# Nanobody variants against an acidic helix of a YolD-like protein

An aspartate flanked by hydrophobic residues sits midway along a glutamate-rich helix in the target, a YolD-like family protein from Bacillaceae. This helix and the neighbouring strands form the site that a nanobody approaches with its three CDR loops. All structures and binding outcomes described here are computed rather than measured.

Target sequence: MAIRDRGKIKWAAAYLQPEQAKMQRDLWLDTERIRKPIIDEHQAEEFDLRIIYSMEYNHSVKLTVWDDGFIHDINGRVHYVDPITHKLHIEVKPGEFERVAFDSVVGVKVVD

Starting nanobody: QVQLVESGGALVQPGGSLRLSCAASGFTGLFAASRWYRQAPGKEREWVAGINFLFGRTSYEDSVKGRFTISRDDARNTVYLQMNSLKPEDTAVYYCAKVAPEGPDEKYIYWGQGTQVTVSS

Modelled complex:
Amino acid sequence: MAIRDRGKIKWAAAYLQPEQAKMQRDLWLDTERIRKPIIDEHQAEEFDLRIIYSMEYNHSVKLTVWDDGFIHDINGRVHYVDPITHKLHIEVKPGEFERVAFDSVVGVKVVD
Amino acid sequence: QVQLVESGGALVQPGGSLRLSCAASGFTGLFAASRWYRQAPGKEREWVAGINFLFGRTSYEDSVKGRFTISRDDARNTVYLQMNSLKPEDTAVYYCAKVAPEGPDEKYIYWGQGTQVTVSS
């Protein structure tokens, strides 16, 4: 991860032991964390509708995923919805799958 | 073609319990949500409970929280409403509704014909 210069990095890079450097990175990451977006029932229904539609018509989706304070996107086709493990299996490249927990999804967009 | 059939409505005494069922047939896709509504005589139809299909999130109208539980059996394509501690105010025709996509931002709602629940001594 690239470290931004807020005045803290210059002194940390020069004088820290490995454990102290890790602690400085962890403190910086804590300042950038966000709370998990709250998904109400209307949004949850919209997400379900979009996922089901994309599976029926074989469209790709862009999933917005929250993981431990950070947002990232996963793009691909929904291959399988696993009701036992509560995960979506997303084909991100031909034959390559990512498993995404239902509870981590905070956005869904159908991509034509 | 798509048919929702509610069952389980009955006459029951106050404090009693009933389980309503809603079975779907003739639908080849997936439903995104199932919901229960009720309509008492002389009143408008009101939402009671809902379950989102993929993620199983449940929600309830305030007057039924703690007494009613919505659940589903995906293998039977059936949704249930367990109603405990029934009150005379719960007397109504209970309707099942299921939501399906018709486009990327469009939906269609299927309705059942209803099942009568009567709570009286």

Residues are numbered sequentially along each chain, not by an antibody scheme. Mutations are always in the nanobody, and each design is built on and compared with the baseline, the best design so far.

## 1. Arg35His and Gly103Tyr

Arg35 in CDR1 forms salt bridges with target Glu41 and Glu45, while Gly103 in CDR3 grazes target Tyr53. Predicted affinity is essentially unchanged, and the starting design remains the baseline. His35 hydrogen-bonds to Glu45, and Tyr103 adds little. New packing by nanobody Ala33 and Val99 may offset the lost charge pairing.

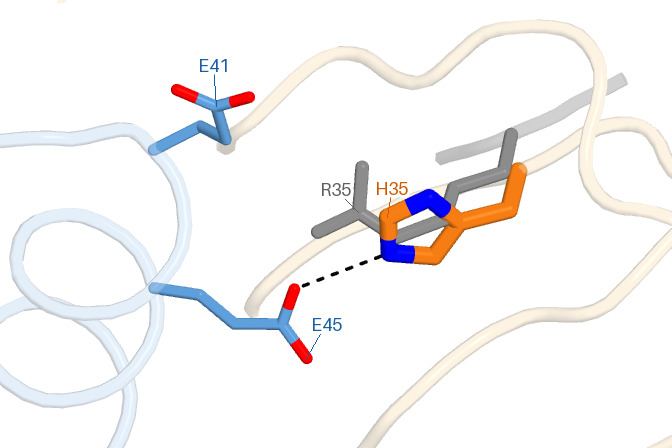
Arg35His beside target Glu41 and Glu45, with the old side chain gray, the new one orange and target residues blue. The close-ups each come from a single predicted structure, whose polar contacts are dashed; the text follows the consensus of the predictions, so the two can differ.

## 2. Pro101Met and Pro104Met

Both CDR3 prolines rest on target Tyr53, and Pro101 also meets target Leu49 and Ile52. Predicted affinity decreases. Met104 reaches target Val110 and Asp112, but Met101 loses Ile52, and nanobody Lys107 loses its salt bridge to target Glu45. Flexible methionines may hold the loop less firmly than prolines.

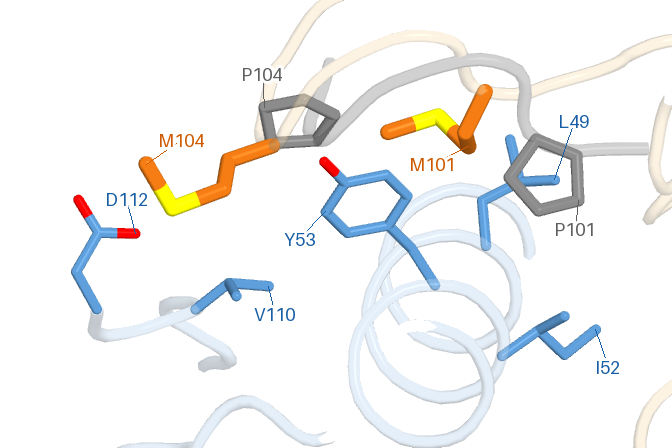
Pro101Met and Pro104Met with target Leu49, Ile52, Tyr53, Val110 and Asp112.

## 3. Leu54Ile and Phe55Trp

In CDR2, Leu54 lies against target Asp48, Ile51 and Val81, and Phe55 against target Asp48 and Phe102. Predicted affinity increases, and both mutations enter the baseline. Ile54 adds Phe102 and a backbone hydrogen bond to Asp48. Trp55 spreads over target Ile39, Ala44, Phe47 and Val105 and donates a hydrogen bond to Asp48, which a phenyl ring cannot do. Either mutation could account for the gain.

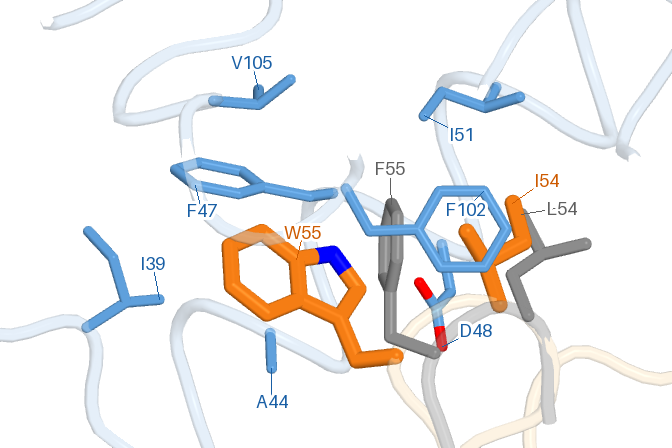
Leu54Ile and Phe55Trp with target Ile39, Ala44, Phe47, Asp48, Ile51, Phe102 and Val105.

## 4. Leu30Phe and Trp55Phe

Leu30 in CDR1 touches target Ile52, while Trp55 hydrogen-bonds to target Asp48 amid hydrophobic neighbours. The pair decreases predicted affinity. Phe30 keeps Ile52, and Phe55 packs broadly but bonds to Asp48 through its backbone instead. The cost may lie in the missing indole bond or the added bulk at position 30.

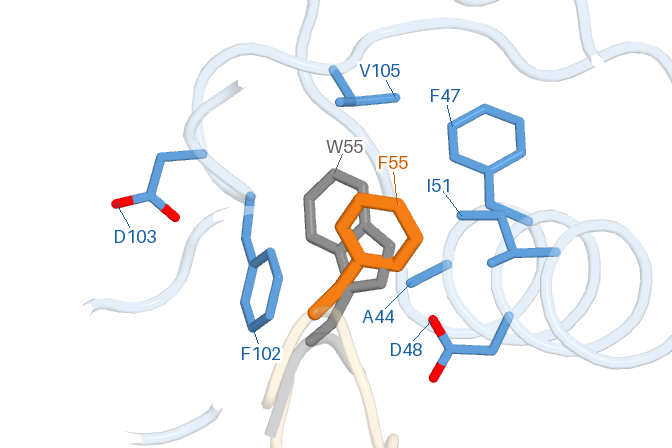
Trp55Phe with target Ala44, Phe47, Asp48, Ile51, Phe102 and Val105.

## 5. Phe53Leu and Pro101Ile

The backbone of Phe53 in CDR2 hydrogen-bonds to target Asp48, and Pro101 sits on target Leu49, Ile52 and Tyr53. Predicted affinity decreases sharply. No reliable bound arrangement emerges, so contacts cannot explain the loss or assign it to either mutation.

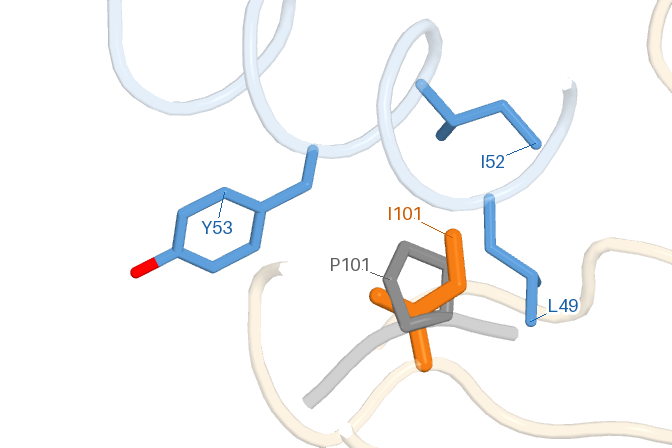
Pro101Ile with target Leu49, Ile52 and Tyr53.

## 6. Phe53His and Gly103Tyr

Phe53 offers its backbone to target Asp48, while Gly103 lies at the edge of target Tyr53. A large decrease in predicted affinity follows. Tyr103 packs against Tyr53, but the nanobody shifts, His53 finds no stable partner, and nanobody Ile54 loses its Asp48 bond along with target Ile51 and Val81. Since Gly103Tyr is tolerated in design 1, the likelier cause is removal of Phe53, which may support the shape of CDR2.

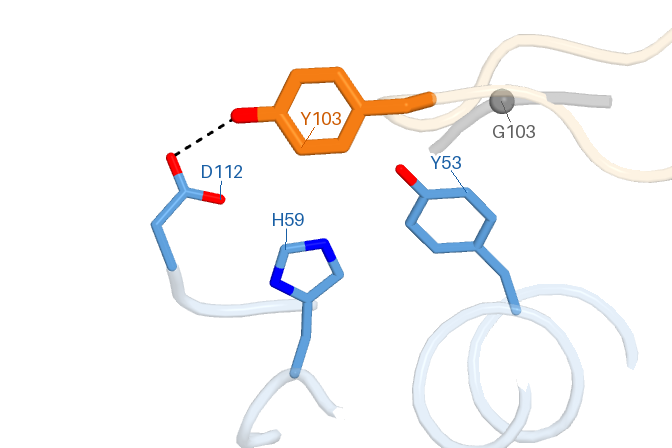
Gly103Tyr with target Tyr53, His59 and Asp112.

## 7. Leu30Thr and Asn52Leu

Leu30 contacts target Ile52, whereas Asn52 in CDR2 only skims target Glu41, Ala44, Glu45 and Asp48. Predicted affinity increases, making this the new baseline. Thr30 retains Ile52 and adds a backbone hydrogen bond to target Glu56, while Leu52 settles onto Ala44 and Glu45. Leucine plausibly suits the alanine methyl and the nonpolar stem of the glutamate, though both mutations may contribute.

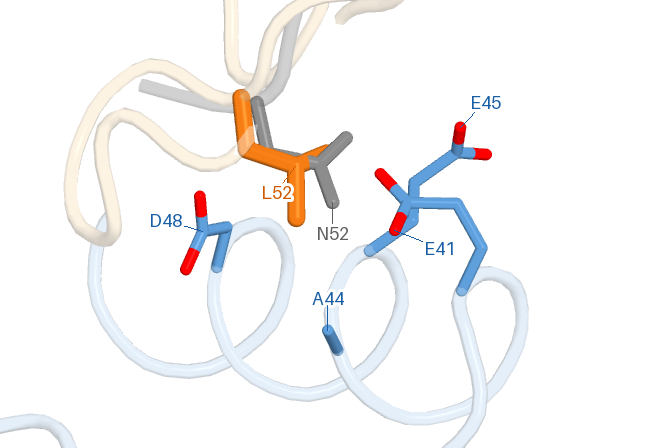
Asn52Leu with target Glu41, Ala44, Glu45 and Asp48.

## 8. Thr30Phe and Leu52Gly

Thr30 engages target Ile52 and Glu56, and Leu52 covers target Ala44 and Glu45. Replacing them decreases predicted affinity. Phe30 keeps Ile52 without the Glu56 bond, and Gly52 has no side chain to lay on the helix. The loss probably reflects undoing the contacts gained in design 7.

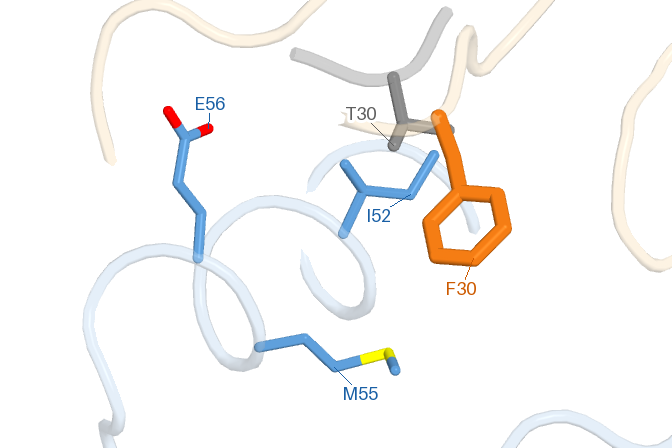
Thr30Phe with target Ile52, Met55 and Glu56.

## 9. Leu52Trp and Gly103Ala

Leu52 rests on target Ala44 and Glu45, while Gly103 scarcely meets target Tyr53. Here predicted affinity decreases steeply. Ala103 remains peripheral. Trp52 trades Ala44 for target Glu41 and Asp48, and nanobody Arg57 loses its hydrogen bond to the backbone of target Ile39. The indole may be too large for this space, although an effect of alanine on CDR3 cannot be excluded.

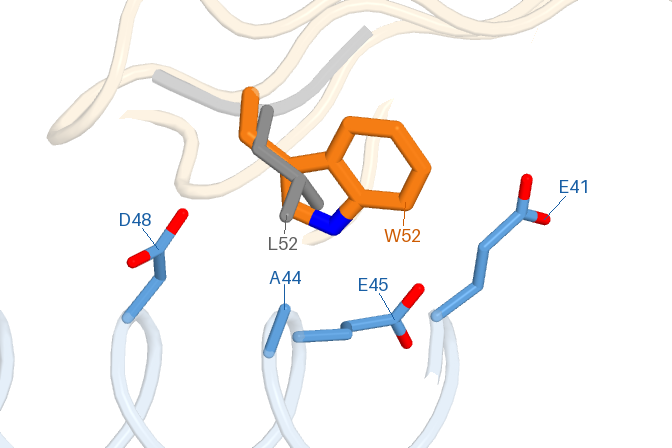
Leu52Trp with target Glu41, Ala44, Glu45 and Asp48.

## 10. Pro104His and Lys107Asn

In CDR3, Pro104 contacts target Tyr53 and Val110, and Lys107 pairs with target Glu45 while leaning on target Leu49. Predicted affinity decreases greatly. His104 preserves the packing and hydrogen-bonds to the Val110 backbone, but Asn107 keeps only Leu49. Losing the salt bridge, the rigidity of proline, or both seems to outweigh the new bond.

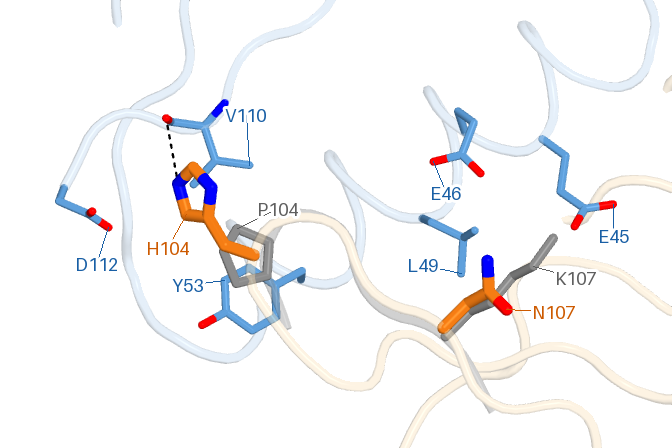
Pro104His and Lys107Asn with target Glu45, Glu46, Leu49, Tyr53 and Val110.

## 11. Ala32Ile and Asp105Gly

Ala32 in CDR1 fits against target Asp48 and Leu49, and Asp105 in CDR3 forms a salt bridge with target Arg50. The result is a large decrease in predicted affinity. That bridge disappears, Ile32 exchanges Asp48 for target Ile52, and nanobody Thr30 and Ile54 lose their backbone hydrogen bonds. Crowding at position 32 may compound the lost charge pair.

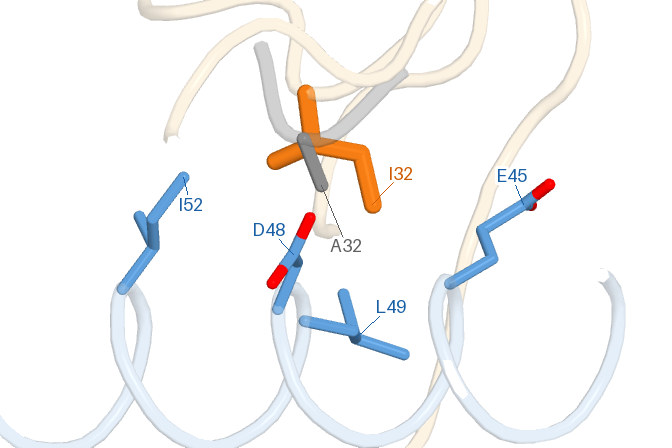
Ala32Ile with target Glu45, Asp48, Leu49 and Ile52.

## 12. Ala32His and Val99Trp

Ala32 touches target Asp48 and shares target Leu49 with Val99 of CDR3. With both enlarged, predicted affinity decreases. His32 adds target Glu45, but Trp99 leaves Leu49, and nanobody Ala33 and Lys107 lose their hold on Glu45. The larger side chains probably disturb a close fit along the helix.

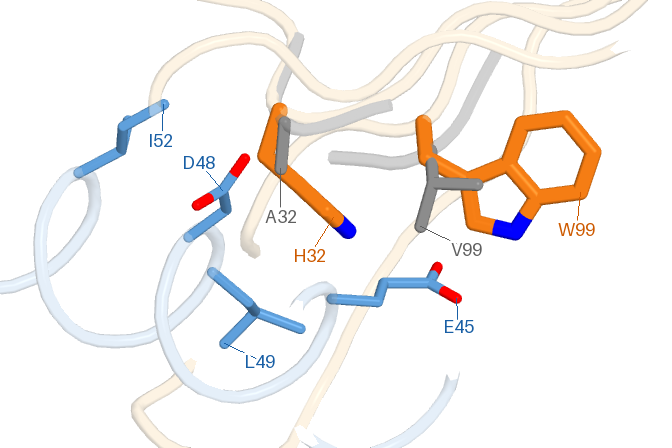
Ala32His and Val99Trp with target Glu45, Asp48, Leu49 and Ile52.

## 13. Ile54Tyr and Pro101Met

Ile54 nestles among target Asp48, Ile51, Ile52, Val81 and Phe102, and Pro101 covers target Leu49, Ile52 and Tyr53. Predicted affinity decreases sharply. Tyr54 retains only Ile52, which Met101 loses. Every design replacing Pro101 fares poorly, suggesting that it helps seat the nanobody, but none changes it alone.

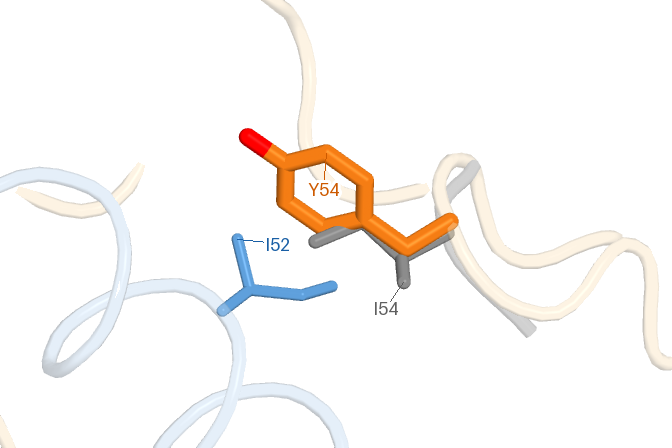
Ile54Tyr beside target Ile52, with the old nanobody superimposed on the new pose.

## 14. Arg35Lys and Ile54Tyr

Arg35 now pairs with target Glu45, and Ile54 occupies the patch around target Ile51, Val81 and Phe102. Predicted affinity holds about level, so the baseline stands. Lys35 preserves the salt bridge, and Tyr54 keeps all the contacts of isoleucine. Tyrosine can evidently fit, which points to Pro101Met, or the combination, as the difficulty in design 13.

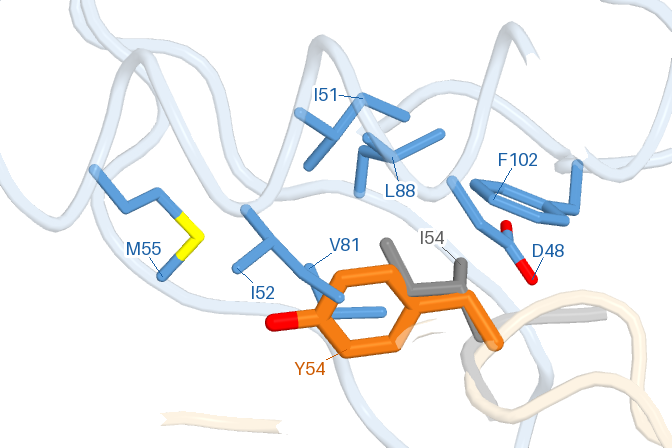
Ile54Tyr with target Asp48, Ile51, Ile52, Val81 and Phe102.

## 15. Leu52Thr and Ile54Leu

Leu52 meets target Ala44 and Glu45, while Ile54 bonds to target Asp48 and covers the adjoining hydrophobic patch. There is little change in predicted affinity, and neither mutation is retained. Thr52 keeps the same partners, and Leu54 gives up only target Phe102. Both positions appear to accept alternatives that preserve most of the packing.

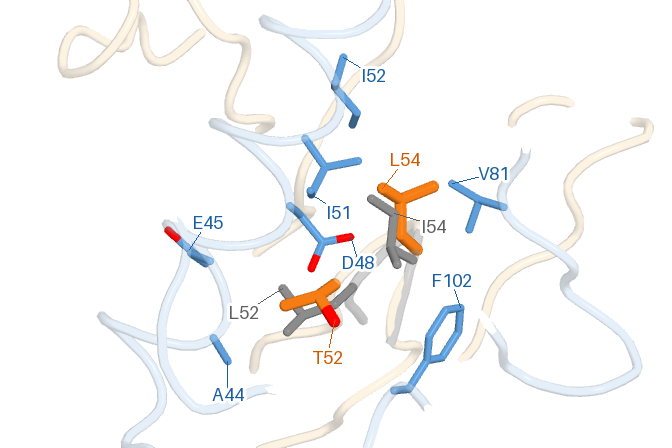
Leu52Thr and Ile54Leu with target Ala44, Glu45, Asp48, Ile51, Val81 and Phe102.

## 16. Arg57Ser and Gly103Asp

Arg57 in CDR2 hydrogen-bonds to the backbone of target Ile39 and lies along target Glu41, while Gly103 brushes target Tyr53. Predicted affinity decreases. Ser57 makes no lasting contact, and Asp103 gains none. Besides shortening the reach of CDR2, the pair makes the nanobody more negative, which probably suits this acidic surface poorly.

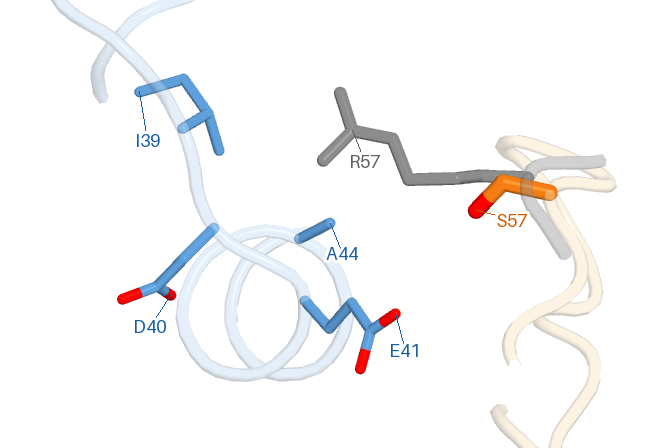
Arg57Ser with target Ile39, Asp40, Glu41 and Ala44.

## 17. Ile54Leu and Trp55Arg

Ile54 holds target Asp48 and the hydrophobic patch, but in the current baseline Trp55 only grazes target Asp48, Phe102 and Asp103. Predicted affinity increases, and this design becomes the baseline. Arg55 forms a salt bridge with Asp48 and packs against target Ala44 and Phe102, while Leu54 keeps most of the patch without the backbone bond. Because the pair containing Ile54Leu in design 15 is neutral, the new charge pairing is the likelier explanation.

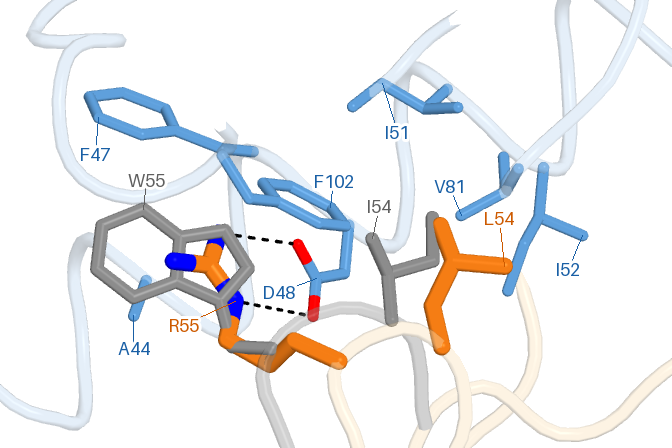
Ile54Leu and Trp55Arg with target Ala44, Asp48, Ile51, Val81 and Phe102.

## 18. Arg55Ser and Lys107His

Arg55 pairs with target Asp48, and Lys107 with target Glu45 and Glu46. Their replacement decreases predicted affinity. Ser55 keeps only target Phe102, and His107 only target Leu49. Nanobody Leu54 and Arg57 regain hydrogen bonds, but these apparently cannot make up for the salt bridges lost with serine and a largely uncharged histidine.

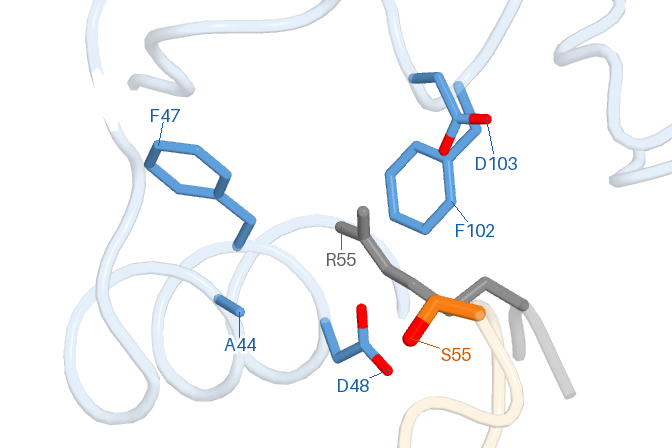
Arg55Ser with target Ala44, Phe47, Asp48, Phe102 and Asp103.

## What the predictions favor

Design 17 is the best overall, with far higher predicted affinity than the start. Its net mutations are Leu30Thr, Asn52Leu and Phe55Arg.

Final nanobody: QVQLVESGGALVQPGGSLRLSCAASGFTGTFAASRWYRQAPGKEREWVAGILFLRGRTSYEDSVKGRFTISRDDARNTVYLQMNSLKPEDTAVYYCAKVAPEGPDEKYIYWGQGTQVTVSS

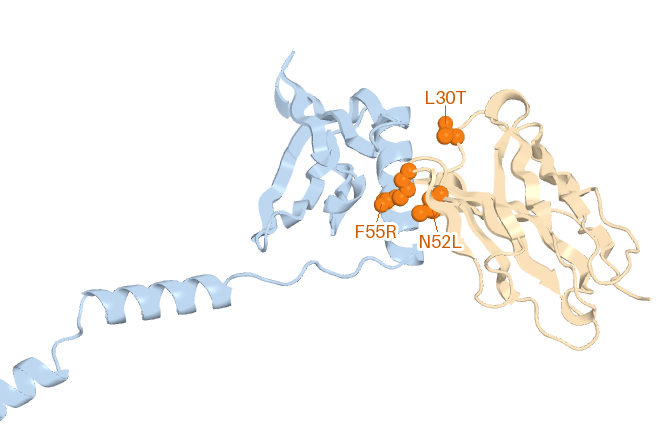
The final complex, with the target pale blue, the nanobody pale orange and side chains that differ from the start as orange spheres.

The predictions favor a binder that matches the charges along the helix. Nanobody Arg55 pairs with the central Asp48 of the target, Arg57 with Glu41, Arg35 with Glu45, and Lys107 with Glu45 and Glu46, while Asp105 answers target Arg50. Lysine or histidine also appears tolerable at position 35.

Between these charges, the models favor close packing. Leucine or threonine at nanobody position 52 covers target Ala44, and a hydrophobic residue at 54 covers target Ile51 and Val81. Threonine at 30 meets target Ile52 and hydrogen-bonds to Glu56. The nanobody's compact Ala32, Val99, Pro101 and Pro104 follow the surface around target Leu49 and Tyr53, and its Phe53 is best retained, possibly for loop shape.

The changes to avoid are bulky residues at nanobody positions 30, 32 and 99, glycine or tryptophan at 52, replacement of the CDR3 prolines, and removal of charge at 55, 57, 105 or 107. Because every design combines mutations, these preferences for individual positions remain inferences.